# A minibinder against an IPExxxVDY family protein

The starting design is a helical minibinder of 77 residues that rests against its target, an IPExxxVDY family protein, mainly through its fourth and fifth helices and nearby loops.

Target sequence: MATVKLSLNTDQITEEFFEDTKLLGIVTTVKDYKFCWNLNNLLELDFRINHEIEIKLKRKRRLYFFSVYEYRDPNSSLCHYLYNNLHDGEFLLPEFKHLDFLWLMKNDTVTDDYLEQVKAWLREIPGVQLITELTNEKIKNKDYLIF

Starting binder: MTIEEAKKEGKEVLKEYYGDISEEELEKELKEVIDEDYLAMSEEERESLYKFILENFDYEKDPFGKVEILIYERLNN

Folding the sequences together gives this model.
């Protein structure tokens, strides 16, 4: 279970969390911290791990933790969250075992033009092999991304 | 520092960290840390990567990074 605490209205919490969001899935050959470091250096971003975000799942009586890097755009309300989809053989979103990272854009409007710009930037990052947009209907376990 | 010196230092760190690691697994782990990209980096880039890892390391969420920090610390000192 990815959540620390269940609420009585889980569907409402989920809808509010994903309101006005865009989510990308990324396949890359580069390790998690190095991928994030490449993004910062090549795209002039400032992703930092957010230790206050605790994404955990209980599988086979063991806890698994998934790192989340955060970058808050200095010129807008837009926040960027980069999730590692893998920890010690377990997946944050098990329906997408081929994705290495999930990139969530939240808290401000993301136009189609901006999203295409982000995809174009990602294509220049060494090791990126595939970029796909993950729409709500394709995600079975999106509540695991909620923090 | 030469490539061979860097590999020697990295092997010492891996042996100290894992204890009973085979030579084959040691070479595999070393290649994942001291790879072609790392060797092609400038000293400034290597220092930047090391600092990024230190600032973002979480032993509970990323135990892999602990070994890399130890190797990078040896290589940058």
């Amino acid at each position: 279970m990815a959540t620390v605490k269940l609420s009585l209205n889980t569907d409402q919490i989920t809808e509010e969390f994903f309101e006005d969001t865009k989510l990308l899935g990324i396949v890359t050959t580069v390790k998690d911290y190095k991928f994030c470091w490449n993004l910062n250096n090549l795209l002039e971003l400032d992703f930092r791990i957010n230790h206050e975000i605790e994404i955990k799942l209980k599988r086979k009586r063991r806890l698994y933790f998934f790192s989340v890097y955060e970058y808050r755009d200095p010129n807008s309300s837009l926040c960027h969250y980069l999730y590692n989809n893998l920890h010690d053989g377990e997946f944050l979103l098990p329906e997408f075992k081929h994705l290495d990272f999930l990139w969530l854009m939240k808290n401000d409007t993301v136009t189609d033009d901006y999203l295409e710009q982000v995809k174009a930037w990602l294509r220049e990052i060494p090791g990126v092999q595939l970029i796909t947009e993950l729409t709500n209907e394709k995600i079975k376990n999106k509540d695991y991304l909620i923090f | 520092m030469t490539i061979e010196e860097a590999k020697k230092e990295g092997k010492e760190v891996l042996k100290e960290y894992y204890g009973d690691i085979s030579e084959e697994e040691l070479e595999k782990e070393l290649k994942e840390v001291i790879d072609e990209d790392y060797l092609a980096m400038s000293e400034e880039e290597r220092e930047s990567l090391y600092k990024f890892i230190l600032e973002n390391f979480d032993y509970e969420k990323d135990p892999f990074g602990k070994v890399e920090i130890l190797i990078y610390e040896r290589l940058n000192n």

All structures and binding outcomes here are computed predictions, not measurements.

Binder helix 4 lies across Tyr33, Cys36 and Trp37 on a target helix and reaches target Ile49 and Tyr69. Helix 5 also meets target Tyr33, while acidic binder residues pair with target Lys31 and Lys34. Each round mutates the current lead, the best design so far, and is judged against it. Residues belong to the binder unless marked as the target's.

## Around target Tyr33 and Trp37

Round 1 makes Tyr72Leu in helix 5, where the tyrosine only grazes target Tyr33. With this mutation, binding would probably be about the same, so the starting design stays. Leu72 has no lasting target contact. Glu32 loses a backbone hydrogen bond to target Lys31, and Leu49 its packing on target Tyr33, apparently at little cost.

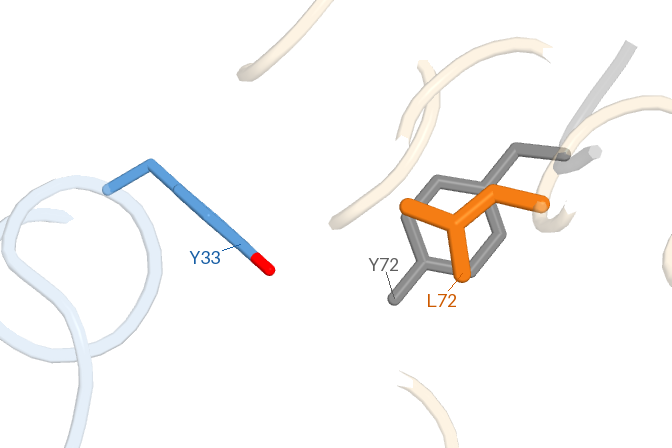
Tyr72Leu beside target Tyr33, with the old side chain in gray, the new one in orange and the target in blue. Here and below, any dashes link polar atoms that lie close in one sampled model; the text goes by what most predictions agree on, which may be fewer bonds.

Round 2 makes Leu49Phe in helix 4, where the leucine rests against target Tyr33 and Trp37. The predicted effect on binding is a large improvement, and this variant becomes the current lead. Phe49 keeps both contacts and adds target Lys34. The broader ring probably fills the space between the target's aromatic side chains better, outweighing the loss of Glu32's backbone hydrogen bond and Glu68's salt bridge to target Lys31.

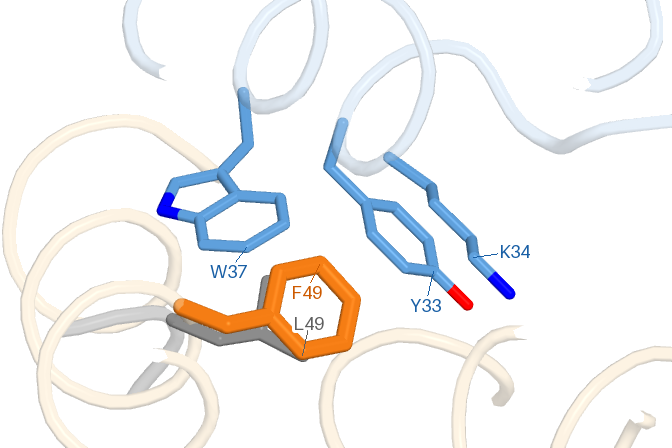
Leu49Phe with target Tyr33, Lys34 and Trp37.

Round 3 makes Tyr17Phe, removing the hydroxyl from a helix 1 residue that brushes target Asp88. The mutation is predicted to weaken binding and is set aside. Phe17 has no stable target contact, but so faint a loss does not readily explain the result.

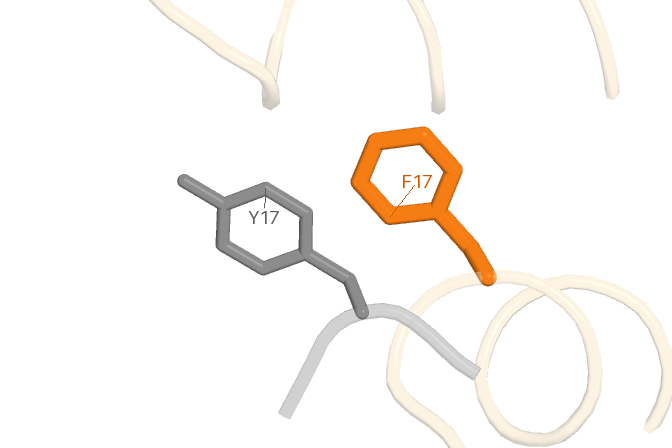
Tyr17Phe, with the old binder laid onto the new pose and no target residue near enough to draw.

Round 4 makes Glu45His in helix 4, where the glutamate lies against target Trp37. With histidine here, affinity is expected to fall sharply, so Glu45 stays. The variant has no reliable placement on the target, so its contacts cannot be read. A rigid imidazole may fit beside the tryptophan less well than a flexible glutamate.

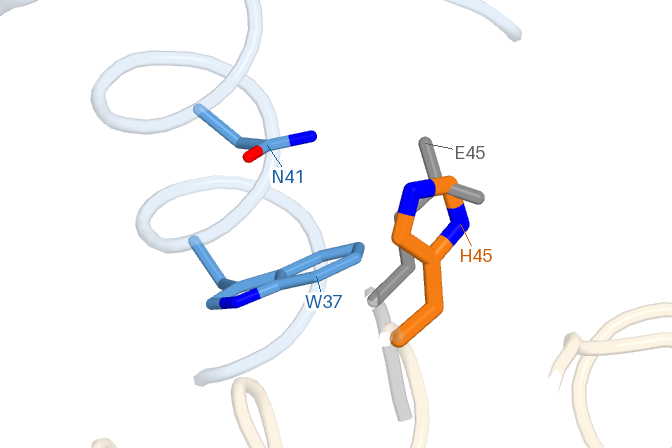
Glu45His near target Trp37 and Asn41.

Round 5 combines Asp35Met/Asp37Ser/Phe49Ala. Loop residue Asp35 forms a salt bridge with target Lys34, Asp37 in helix 3 skims target Lys34 and Pro126, and Phe49 sits against target Tyr33, Lys34 and Trp37. If these mutations were kept, binding would probably be severely compromised, and they are dropped. No dependable pose emerges. Losing the ring and the salt bridge could both matter, but their effects cannot be separated.

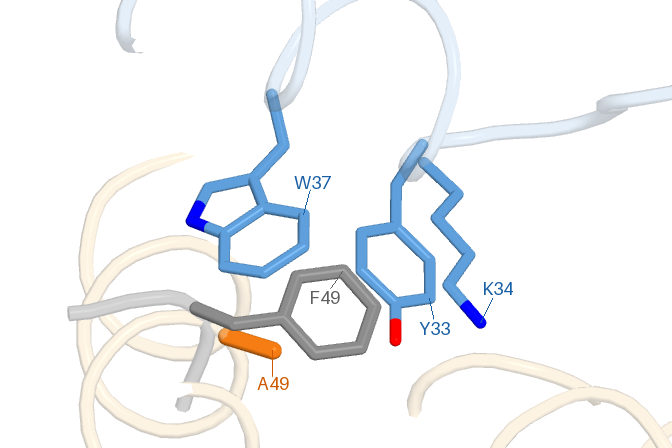
Phe49Ala with target Tyr33, Lys34 and Trp37.

Round 6 combines Glu32Asp/Phe49Tyr/Phe52Arg. Glu32 in helix 2 pairs with target Lys31. Both phenylalanines touch target Tyr33 and Trp37, and Phe52, in helix 4, also covers target Cys36 and Tyr69. The computed effect on binding is a large reduction, and the current lead stands. The binder's position becomes uncertain. Putting a charge and a hydroxyl into a largely nonpolar patch is a plausible cause, though the shorter acid may contribute.

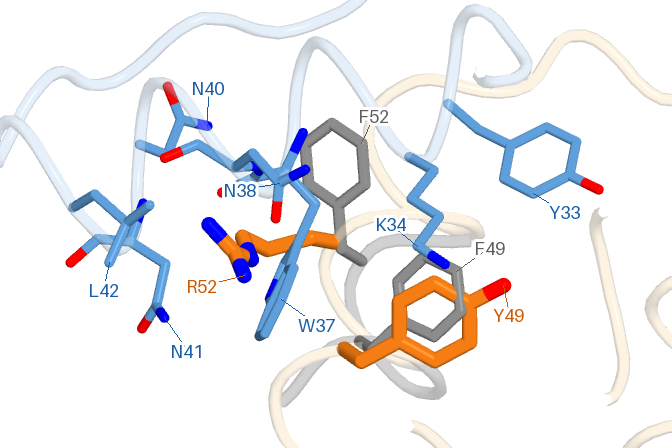
Phe52Arg and Phe49Tyr, laid onto the earlier design's pose, near target residues including Tyr33, Lys34 and Trp37.

## The binder loop facing target Ile49 and Phe65

Round 7 makes Lys61Arg in the loop between helices 4 and 5. In the current lead, this lysine has no persistent target contact. The mutation strengthens predicted binding and is carried forward. Arg61 settles against target Phe65, probably because its flat guanidinium group suits an aromatic face. Asn56 also gains a backbone hydrogen bond to target Tyr69, while Phe52 loses its packing on target Tyr69 and Phe57 its packing on target Tyr33.

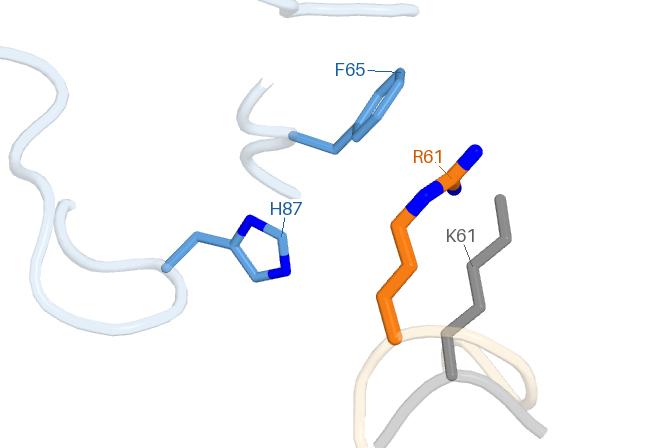
Lys61Arg with target Phe65 and His87.

Round 8 combines Asn56Ile/Phe57Trp/Gly65Ile. Asn56 in helix 4 hydrogen-bonds with target Ile49 and Tyr69, loop residue Phe57 grazes target Ile49 and His51, and Gly65 in helix 5 just reaches target Tyr33. With these changes, affinity will probably decrease, so none is kept. Ile56 trades the hydrogen bonds for nonpolar contact, Trp57 only brushes target His51, and Ile65 meets target Tyr33. Arg61 gains a salt bridge to target Glu54, but Phe64 loses a backbone hydrogen bond to target Tyr33. The added contacts may not repay the lost hydrogen bonds.

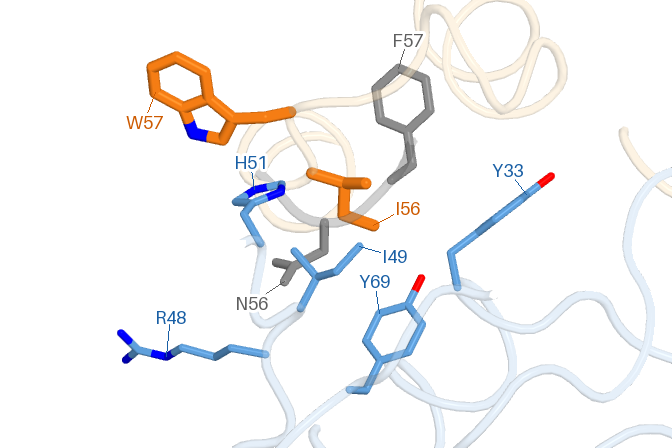
Asn56Ile and Phe57Trp among target Tyr33, Arg48, Ile49, His51 and Tyr69.

Round 9 combines Glu32Gly/Asp58Asn/Gly65Ala. Glu32 has its salt bridge to target Lys31, while loop residue Asp58 lightly touches target Ile49, as Gly65 does target Tyr33. With this set, binding would probably be improved, and the variant becomes the current lead.

Asn58 lies against target Ile49 and Ser67, hydrogen-bonds to target Glu54 and Ser67, and makes a backbone hydrogen bond to target Tyr69. Ala65 rests on target Tyr33. Gly32 gives up the salt bridge, but Glu29 gains a backbone hydrogen bond to target Lys31. Asn56 now bonds backbone to backbone with target Ile49, and Glu45 no longer leans on target Trp37. A neutral amide likely suits target Glu54 better than another acid does, although no single mutation can take the credit.

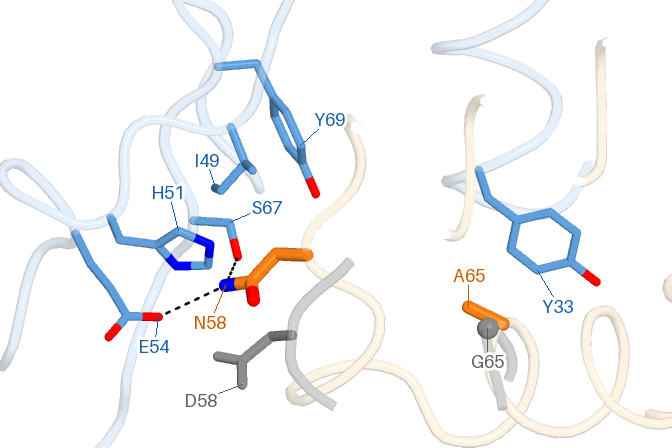
Asp58Asn and Gly65Ala with target residues including Tyr33, Ile49, Glu54, Ser67 and Tyr69.

Round 10 combines Asn58Met/Arg61Thr/Glu68Leu. Asn58 holds the network just described, Arg61 engages target Glu54 and Phe65, and Glu68 in helix 5 hydrogen-bonds to target Tyr33. The modelled effect on binding is a steep reduction, and the set is discarded. Met58 and Thr61 lose steady contact with the target, and Leu68 touches target Tyr33 without the hydrogen bond. The combined loss of polar interactions is the likely cause.

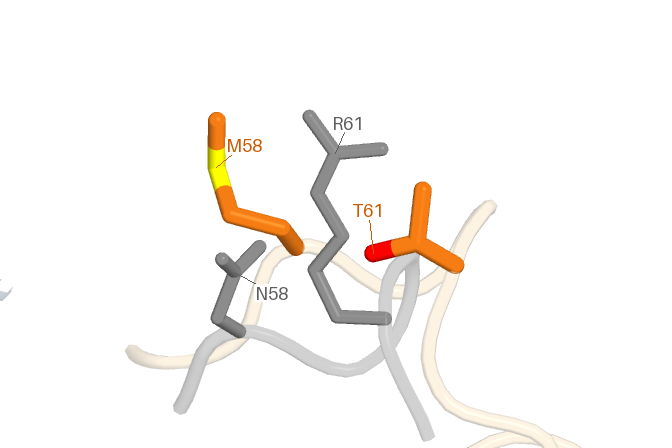
Asn58Met and Arg61Thr, with the old binder laid onto the new pose and no target residue within drawing range.

## The target helix and neighbouring Lys31

Round 11 combines Gly32Tyr/Phe49Asn/Asp62Gly. Gly32 skims target Lys31 and Tyr33, Phe49 sits among target Tyr33, Lys34 and Trp37, and loop residue Asp62 lies near the like charge of target Asp32. Together the mutations greatly weaken predicted binding and are not kept. No trustworthy pose results. Any relief of charge repulsion may be overwhelmed by putting a small polar group in place of the Phe49 ring.

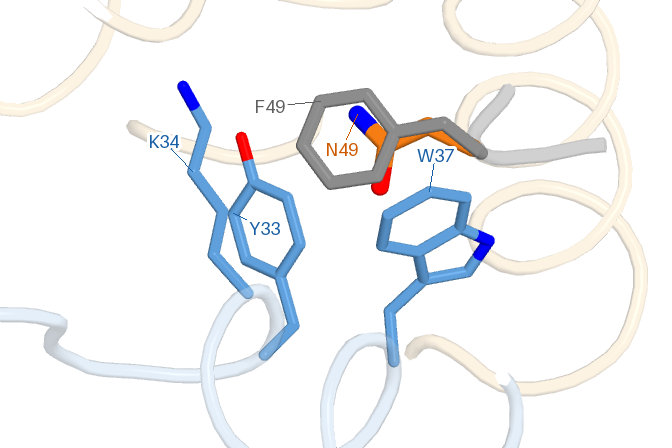
Phe49Asn with target Tyr33, Lys34 and Trp37.

Round 12 makes Glu68Asp, shortening the acid that lies against target Tyr33 and hydrogen-bonds to it. With aspartate, affinity is expected to drop steeply, so Glu68 stays. Asp68 keeps both interactions, but the backbone hydrogen bonds from Glu29 to target Lys31 and from Asn56 to target Ile49 disappear. The binder may have to shift for the shorter side chain to reach, so that even a conservative mutation disturbs distant contacts.

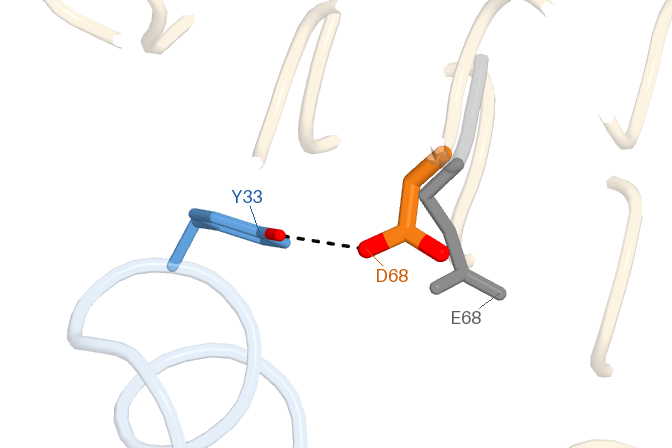
Glu68Asp beside target Tyr33.

Round 13 combines Glu29Gly/Val33Ala/Ser48Thr. In helix 2, Glu29 holds target Lys31 by a salt bridge and a backbone hydrogen bond, and Val33 grazes target Lys31 and Tyr33. Ser48 in helix 4 hydrogen-bonds to target Trp37. If this set were adopted, binding would probably be badly compromised, so the current lead stays. Gly29 and Ala33 hardly reach the target, and Thr48 touches target Trp37 without the hydrogen bond. Either lost polar anchor could contribute.

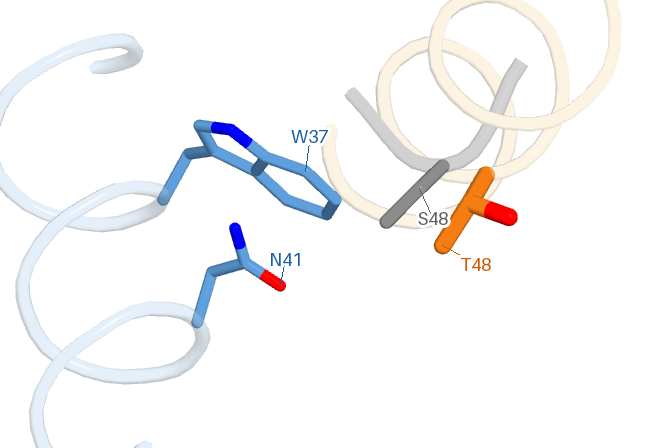
Ser48Thr near target Trp37 and Asn41.

Round 14 makes Ala65Leu, enlarging a side chain that rests on target Tyr33. The predicted effect on binding is a large reduction, and alanine is retained. Leu65 still contacts that tyrosine, but Glu29 loses both links to target Lys31, and Asn56 its backbone pairing with target Ile49. The extra bulk probably nudges the binder out of position, which would also fit the result with Ile65 in round 8.

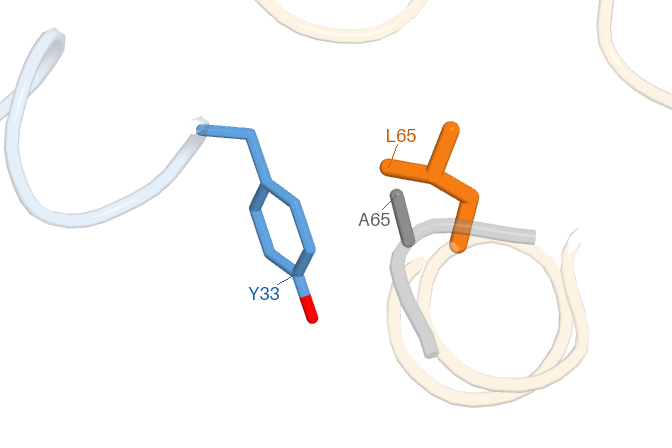
Ala65Leu beside target Tyr33.

## Between target Tyr33 and Tyr69

Round 15 makes Phe57Pro. In the current lead, this loop phenylalanine nestles against target Asp32, Tyr33, Cys36 and Tyr69. The mutation weakens computed binding and is dropped. Pro57 only brushes target Ile49, and Asn56 loses its backbone pairing there. Proline probably leaves the ring's space unfilled while also constraining the loop.

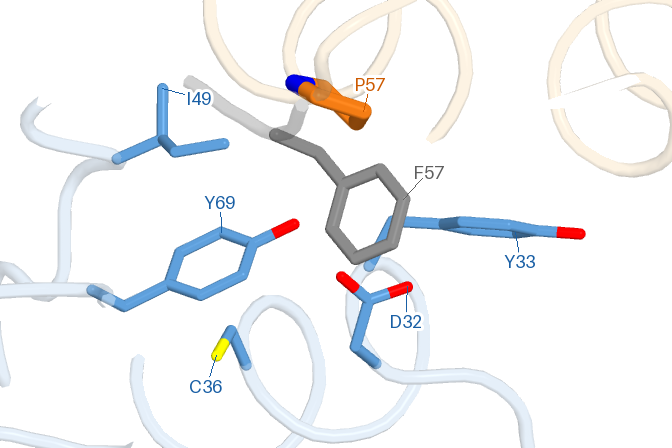
Phe57Pro with target Asp32, Tyr33, Cys36, Ile49 and Tyr69.

Round 16 combines Glu29Asp/Asp37Met/Ile53Met. Glu29 holds target Lys31, Asp37 skims target Lys34 and Pro126, and Ile53 in helix 4 leans on target Tyr33. With these mutations, affinity will probably decrease, and they are set aside. Met53 keeps the tyrosine contact, but Asp29 and Met37 have no steady partner. Glu36 replaces Asp35 in the salt bridge to target Lys34. The shorter Asp29 may fail to reach target Lys31, though it is not tested alone.

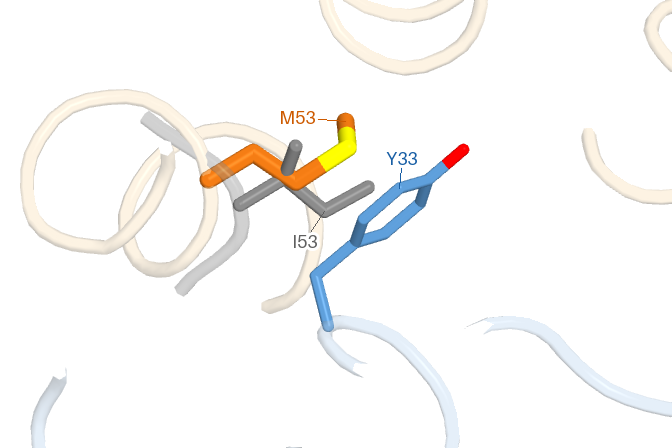
Ile53Met beside target Tyr33.

Round 17 makes Phe57Tyr, adding a hydroxyl to the ring that contacts target Asp32, Tyr33, Cys36 and Tyr69. With tyrosine here, binding would probably be compromised, so phenylalanine stays. Tyr57 merely grazes target His51, and Asn58 loses its packing on target Ile49. The site seems to lack room or a suitable partner for the hydroxyl.

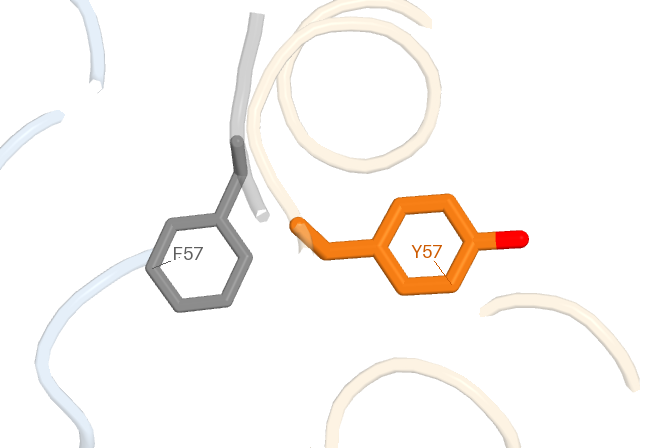
Phe57Tyr, with the old binder laid onto the new pose and no target residue close enough to show.

## The whole interface

The best design overall is the lead from round 9, which carries Glu32Gly/Leu49Phe/Asp58Asn/Lys61Arg/Gly65Ala. It is predicted to bind far better than the starting design, and its interface is modelled with confidence.

Final binder: MTIEEAKKEGKEVLKEYYGDISEEELEKELKGVIDEDYLAMSEEERESFYKFILENFNYERDPFAKVEILIYERLNN

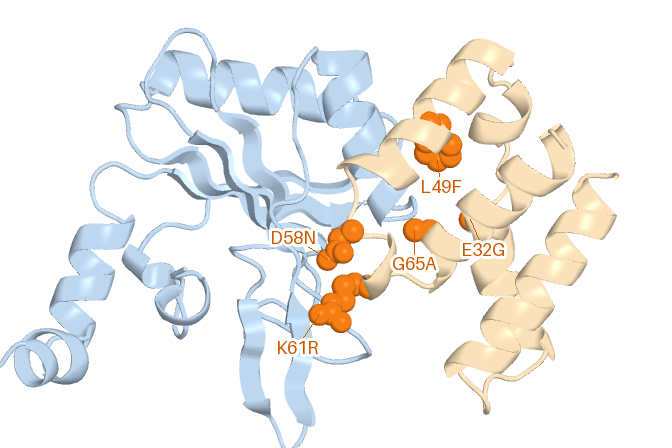
The final complex, with the target in pale blue, the binder in pale orange and side chains that differ from the start as orange spheres.

The predictions favor a nonpolar core over target Tyr33, Cys36 and Trp37, built from phenylalanines at binder positions 49, 52 and 57 and supported by Met41 and Ile53. Single mutations make the clearest case for Phe49 and Phe57. Beside target Tyr33, they favor a small residue such as alanine at 65 and the full reach of glutamate at 68.

Around this core, the favored design uses polar side chains: Glu29 and Asp35 for target Lys31 and Lys34, Ser48 for target Trp37, Asn56 and Asn58 along target Ile49, and Arg61 for target Glu54 and Phe65. Of these, only Arg61 is tested in isolation.

The predictions argue against bulk at 65, a shorter acid at 68, histidine at 45, and proline or tyrosine at 57, and they prefer tyrosine to phenylalanine at 17 for unclear reasons. Less directly, the combined mutations warn against small or polar residues at 49, a charge at 52, and trading the rim's hydrogen bonds for nonpolar contact.